Side-chain preferences of a minibinder against an exported pilin protein

A methionine lay at the rim of the site on the target, an exported pilin protein from Yersiniaceae, where the strand and both helices of a 64-residue minibinder converged on it. Structures and outcomes alike were computed rather than measured, with the effect of each substitution judged from the predicted interface.

Target sequence: MRLHSFKPALLLAGTLICSSSVFAANMAFSGELIEPACSLDKDTIPVNMGMTYTQYLYKYQRTVGTPFELLLKSCDLTHTNKVKITFDGVRNANLPTFLIVNGSTVRGVAIGLETPSGQALTLGSSENYALLAGNNVLKLNAYLQGEPNALLNQTIRPGSFTSTATFTLEYF

Starting binder sequence: DSSSSVDEDGKKRTYTLQFEMPIGTKEDFEEYNKLMRDNADASEEEQEKLTKEFMKMISKKYKQ

Predicted starting complex, target first:
Amino acid sequence: MRLHSFKPALLLAGTLICSSSVFAANMAFSGELIEPACSLDKDTIPVNMGMTYTQYLYKYQRTVGTPFELLLKSCDLTHTNKVKITFDGVRNANLPTFLIVNGSTVRGVAIGLETPSGQALTLGSSENYALLAGNNVLKLNAYLQGEPNALLNQTIRPGSFTSTATFTLEYF
Amino acid sequence: DSSSSVDEDGKKRTYTLQFEMPIGTKEDFEEYNKLMRDNADASEEEQEKLTKEFMKMISKKYKQ
Repeated sequence: MRLHSFKPALLLAGTLICSSSVFAANMAFSGELIEPACSLDKDTIPVNMGMTYTQYLYKYQRTVGTPFELLLKSCDLTHTNKVKITFDGVRNANLPTFLIVNGSTVRGVAIGLETPSGQALTLGSSENYALLAGNNVLKLNAYLQGEPNALLNQTIRPGSFTSTATFTLEYF
Repeated sequence: DSSSSVDEDGKKRTYTLQFEMPIGTKEDFEEYNKLMRDNADASEEEQEKLTKEFMKMISKKYKQ
């Protein structure tokens, strides 16, 4: 139920001049929503990374990549056959292409992303994938990276954390 | 009821990833692994509940 008339003042805009633009705006928005090449089942995708320990990070500097998948369903290749994926989020100050973590006690770490072959996926950079008709599975890894000074000084603080990234899919 | 956003071109869709992970000592890690082995036959839902409870314990353990 949409009870908000979104700007009665706009409706009252007796400047009159803008009457005809209403029709054009409506059509533009409708067309925009019709054409994603693929669909995803969820807008928010949980990734459970398992557990690690501070001594592991001091020895290896990062965890082994945790695989996760993005399922692009029912892809229709009539107009587009590739997808560009771009990751972003709140960046760690000491590792500016990595995600911060949010935890009451956790310090000295950040989340990195990579391809299954280990190619880094820095925040803000894009990666292209070719699509097949139907369902496509994009396979990715996430890992926990120790911050350089926290590794050097062995000051990583344990605890539990969450972290959030966004990713944008652009079909072409 | 989608929370994804559409860019000005109409060809972009934006989604969210949420990561979670406990970090502990090696002893905490061994305790977690034992918990998961002892419950390997539990449903995915029960295993997720156990993991969340373990994360709460880890958060509490390292708080002042």

The binder's strand, R13 to G24, ran along a groove and formed backbone hydrogen bonds with the target on both sides. Binder residues Y15, L17, F19, M21 and I23 faced the largely hydrophobic interior, while the helices covered the rim methionine, target M51. This design was the first lead.

(1) E20→L was predicted to boost binding greatly. This strand position kept its backbone hydrogen bonds to target V47 and M49, and leucine added a contact with target T162. Replacing a charge with a nonpolar group beside the groove probably helped, although binder Y15 and Q18 lost contact with target D43 and T44, respectively. The mutant became the current lead.

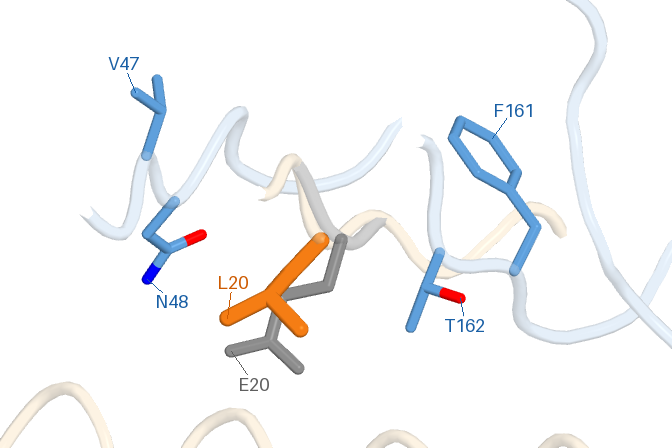
E20→L is shown with the old side chain in gray, the new one in orange, and target V47, N48, F161 and T162 in blue. These views use one predicted model apiece and draw its polar contacts as dashes; a bond that most other predictions lack is treated as absent in the text.

(2) L17→I left computed binding essentially unchanged. Within the groove, isoleucine still met target F68, F87 and F167, and exchanged packing against I45 and A165 for V47. The pocket apparently accepted either aliphatic shape, and L17 was retained.

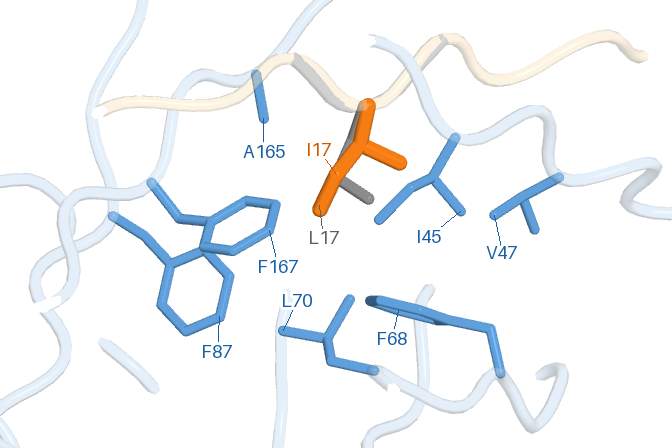
L17→I is shown among target I45, V47, F68, F87, A165 and F167.

(3) With L20→K, the modelled interface deteriorated sharply. Backbone pairing survived, but the contact with target T162 disappeared. Since lysine and glutamate both fared far worse than leucine, the position seemed to prefer a nonpolar side chain to either charge. The current lead kept L20.

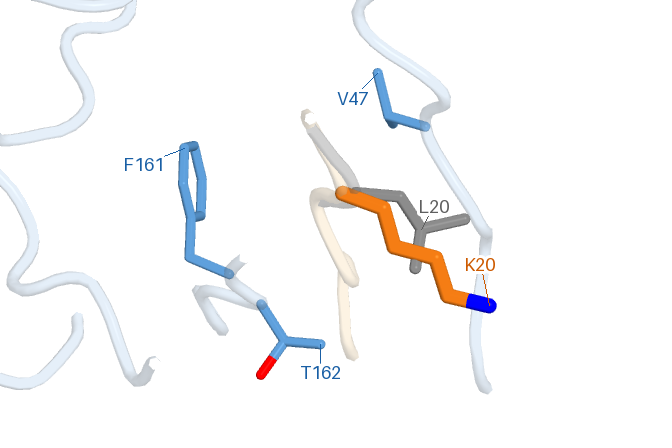
L20→K is shown beside target V47, F161 and T162.

(4) D7→R + I58→L was computed to be strongly unfavorable and was discarded. Binder loop residue 7, previously without a stable partner, reached target I34. In the second helix, residue 58 kept target G159 but lost M51, which binder M21 also ceased to touch. Looser packing around that methionine may have been costly, but the two substitutions were not tested separately.

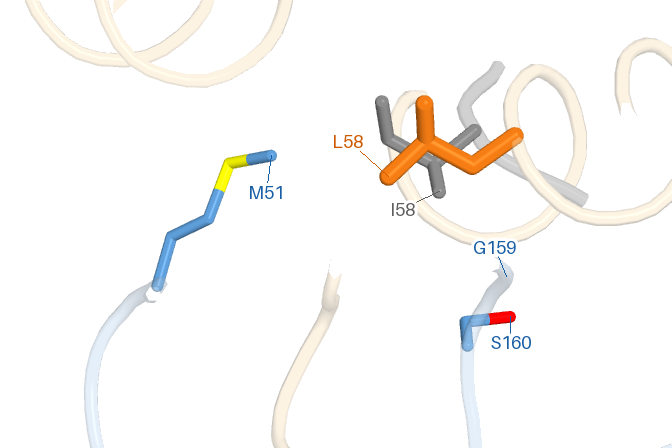
I58→L is shown with target M51, G159 and S160.

(5) Y62→M made no appreciable difference to predicted binding. Near the end of the second helix, methionine covered target P158 and G159 as tyrosine had, and also reached T105. The aromatic ring thus appeared dispensable, though the current lead stayed as it was.

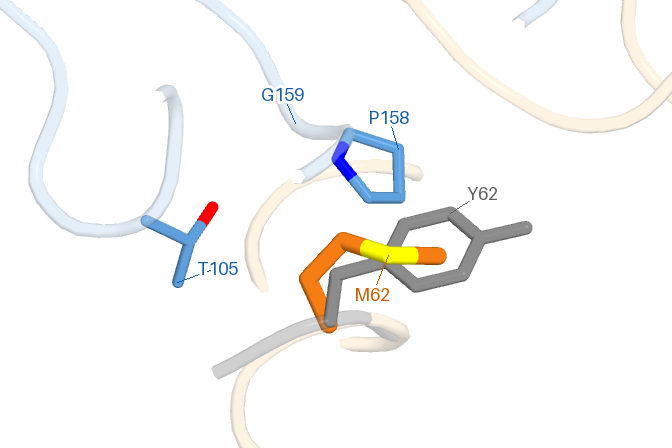
Y62→M is shown near target T105, P158 and G159.

(6) Computed binding went down steeply with K11→E + D28→N. Binder loop residue 11 left target I34 and only grazed L169, E170 and Y171, while residue 28 in the first helix settled more closely against target M51. Repulsion between the new glutamate and target E170 was one possible cause, but an effect of the asparagine could not be excluded. Neither substitution was kept.

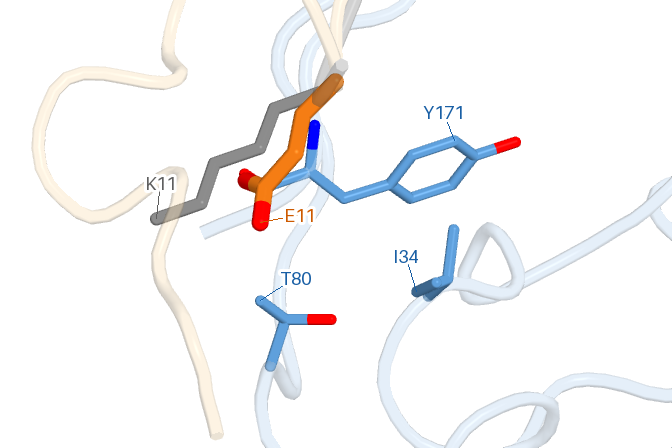
K11→E is shown with target I34, T80 and Y171.

(7) Q18→M + T25→Y was computed to be roughly neutral. Strand residue 18 preserved its backbone bonds to target I45 and V47. In the following loop, tyrosine lay against target T54 and P158, whereas threonine had merely brushed Y53. Losses elsewhere, including the contact of binder I23 with target Y53, may have offset this packing. The pair was not carried forward.

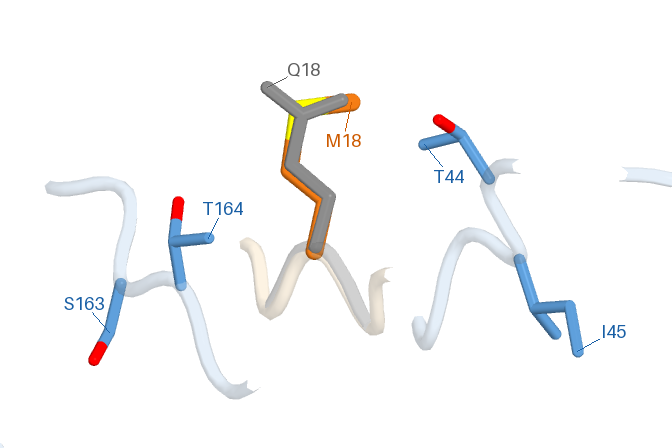
Q18→M is shown alongside target T44, I45, S163 and T164.

(8) The modelled interface improved with P22→M + F29→V. Strand residue 22 kept its contacts with target M51 and T52, and gained packing against S160 and a backbone hydrogen bond with G50. Proline lacks an amide hydrogen, so its replacement plausibly allowed fuller strand pairing. In the first helix, the smaller valine retained target M51 and Y53 and added T52. Neither substitution could be credited alone, and both joined L20 in the current lead.

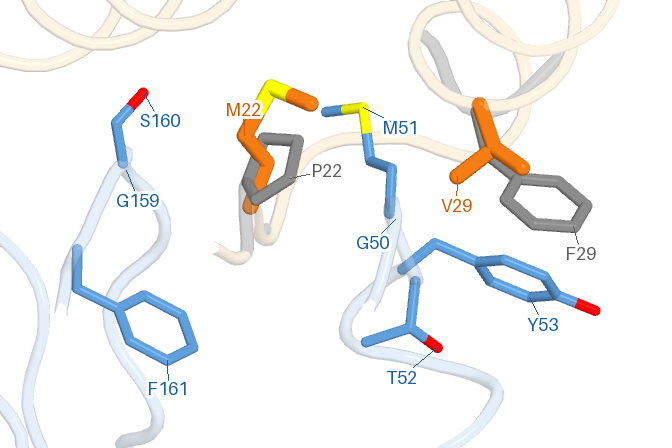
P22→M + F29→V is shown around target G50, M51, T52, Y53 and S160.

(9) L17→I, repeated on the new lead, brought neither a predicted gain nor a loss. Isoleucine again traded packing on target I45 and A165 for V47 while staying against the pocket's phenylalanines. Hydrophobic character seemed to matter more than the branch point, and leucine remained.

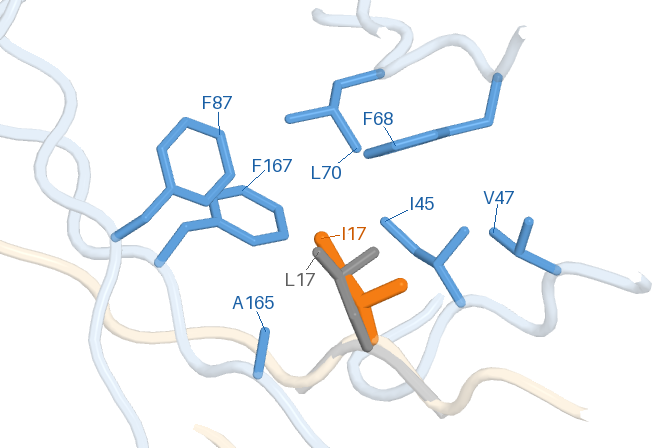
L17→I is shown with target I45, V47, F68, L70, F87 and F167.

(10) Computed binding held steady with R13→V. At the start of the strand, valine reproduced arginine's packing against target P36 and its backbone bond to L169, suggesting that the positive charge contributed little. The substitution was not adopted.

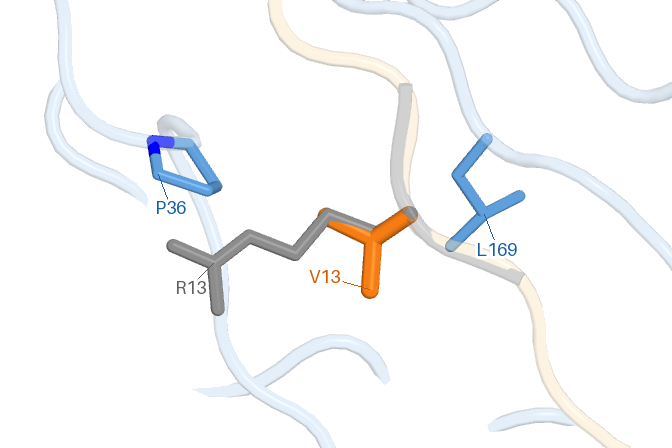
R13→V is shown next to target P36 and L169.

(11) Y62→N left the modelled interface about as favorable as before. The small polar side chain maintained contact with target P158 and G159 and added T105, as methionine had. This helix position appeared tolerant in both size and polarity, and tyrosine was kept.

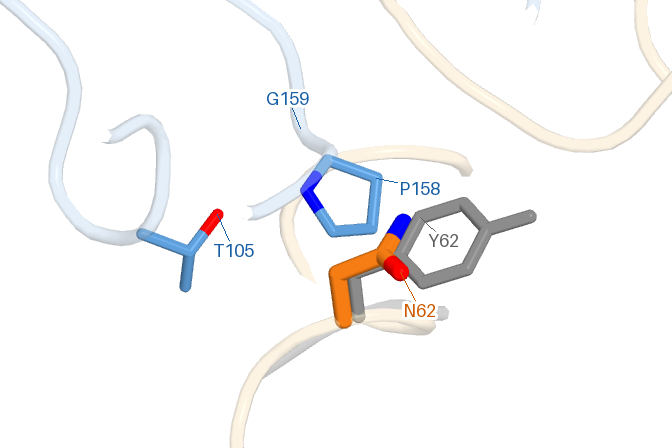
Y62→N is shown beside target T105, P158 and G159.

(12) G24→T was predicted to diminish binding severely. At the end of the strand, threonine retained glycine's backbone bonds to target T52 and T54 and added contact with M51. However, binder F19, D28 and V29 lost their respective contacts with target I111, M51 and T52. A branched side chain may have crowded the junction of strand and helix, so the current lead kept glycine.

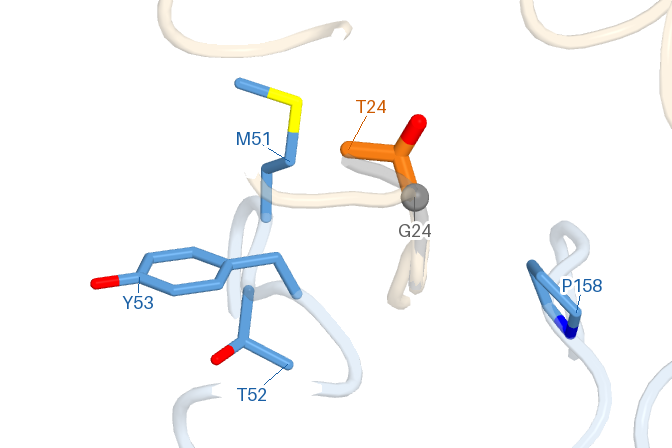
G24→T is shown with target M51, T52, Y53 and P158.

(13) K11→S had little effect on computed binding and was not retained. Like the earlier glutamate, serine gave up target I34 and only skimmed L169 to Y171. Losing I34 was therefore unlikely by itself to explain mutant 6, leaving the negative charge or D28→N as candidates.

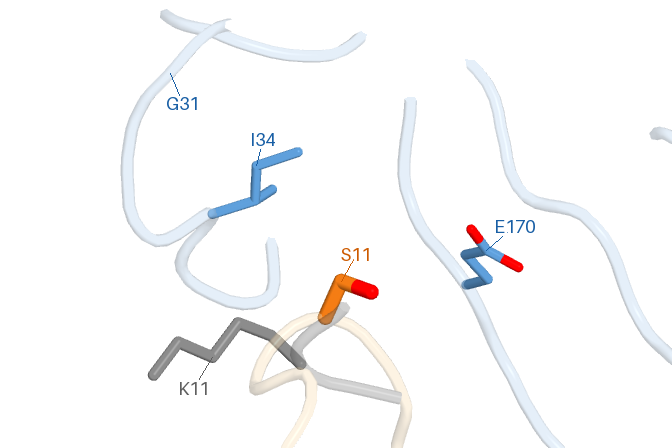
K11→S is shown near target G31, I34 and E170.

(14) Predicted binding stayed about level with T16→H. Histidine preserved this strand position's backbone bonds to target D43 and I45 and its packing against T44, and extended to T164. The edge of the groove seemed to have room for a larger residue without rewarding it, and threonine stayed.

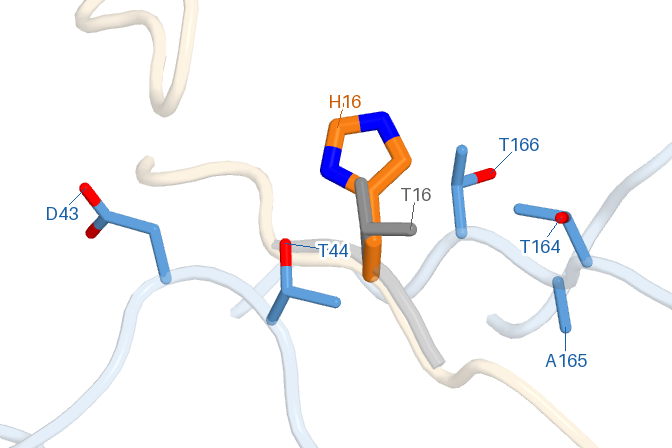
T16→H is shown alongside target D43, T44 and T164.

(15) F19→R + Y62→R produced a large predicted loss and was rejected. The binder could no longer be placed reliably, so its new contacts were unknown. Binder F19 had occupied a hydrophobic pocket that included target V47, M49, L99, I111, L113 and A142, while Y62 had rested on target P158 and G159. Burying a charge at position 19 was the likelier cause, given the earlier tolerance at 62, but neither arginine was tested alone.

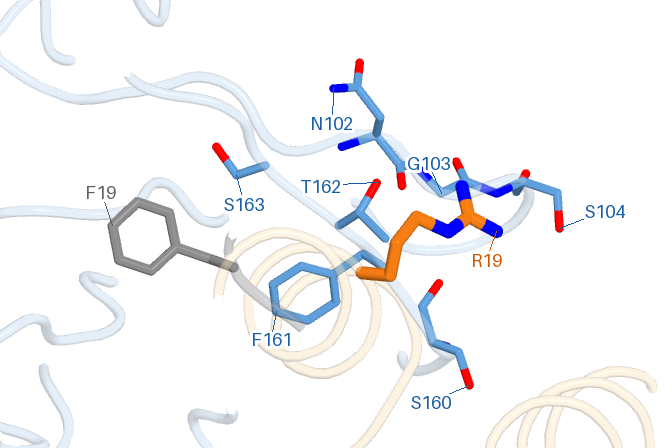
F19→R is shown laid onto the earlier design's pose, with target S104, F161, T162 and S163.

(16) R13→Y was computed to be about neutral. Tyrosine kept the contacts with target P36 and L169, and added packing against Y171 and a hydrogen bond to the backbone of I34, while binder Y15 lost target D43. The contacts did not clearly explain the absence of a gain, and the current lead was unchanged.

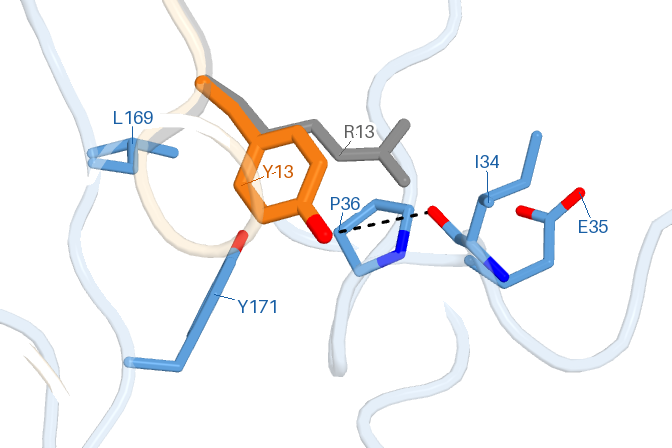
R13→Y is shown among target I34, P36, L169 and Y171.

The best design overall was mutant 8, carrying E20→L + P22→M + F29→V. Its interface was modelled with confidence, and its predicted binding was far better than that of the starting design.

Final binder sequence: DSSSSVDEDGKKRTYTLQFLMMIGTKEDVEEYNKLMRDNADASEEEQEKLTKEFMKMISKKYKQ

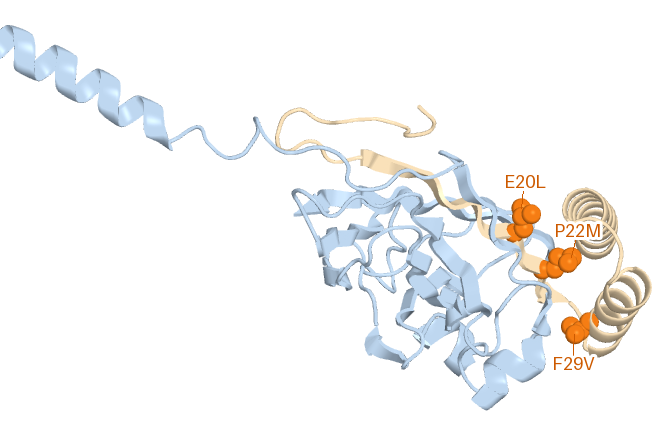
The whole final complex is shown with the target in pale blue, the binder in pale orange, and the side chains that differ from the start as orange spheres.

Taken together, the predictions favored a binder strand paired with both edges of the target groove, with hydrophobic side chains at positions 15, 17, 19, 21 and 23. Leucine and isoleucine served about equally at 17, whereas the roles of 15, 21 and 23 were inferred from contacts alone. Leucine was preferred at 20, perhaps more for its nonpolar character than for touching target T162, a contact absent from the final model. Binder M22 and V29 were favored as a pair, enclosing target M51 together with binder Y32 and I58. Binder positions 13, 16 and 62 accepted varied side chains, and extra contacts there brought no clear benefit.

The predictions disfavored either charge at binder position 20 and threonine in place of G24. On the weaker evidence of paired substitutions, they also argued against arginine in the pocket filled by F19, an acidic residue at 11, and looser helix packing around target M51.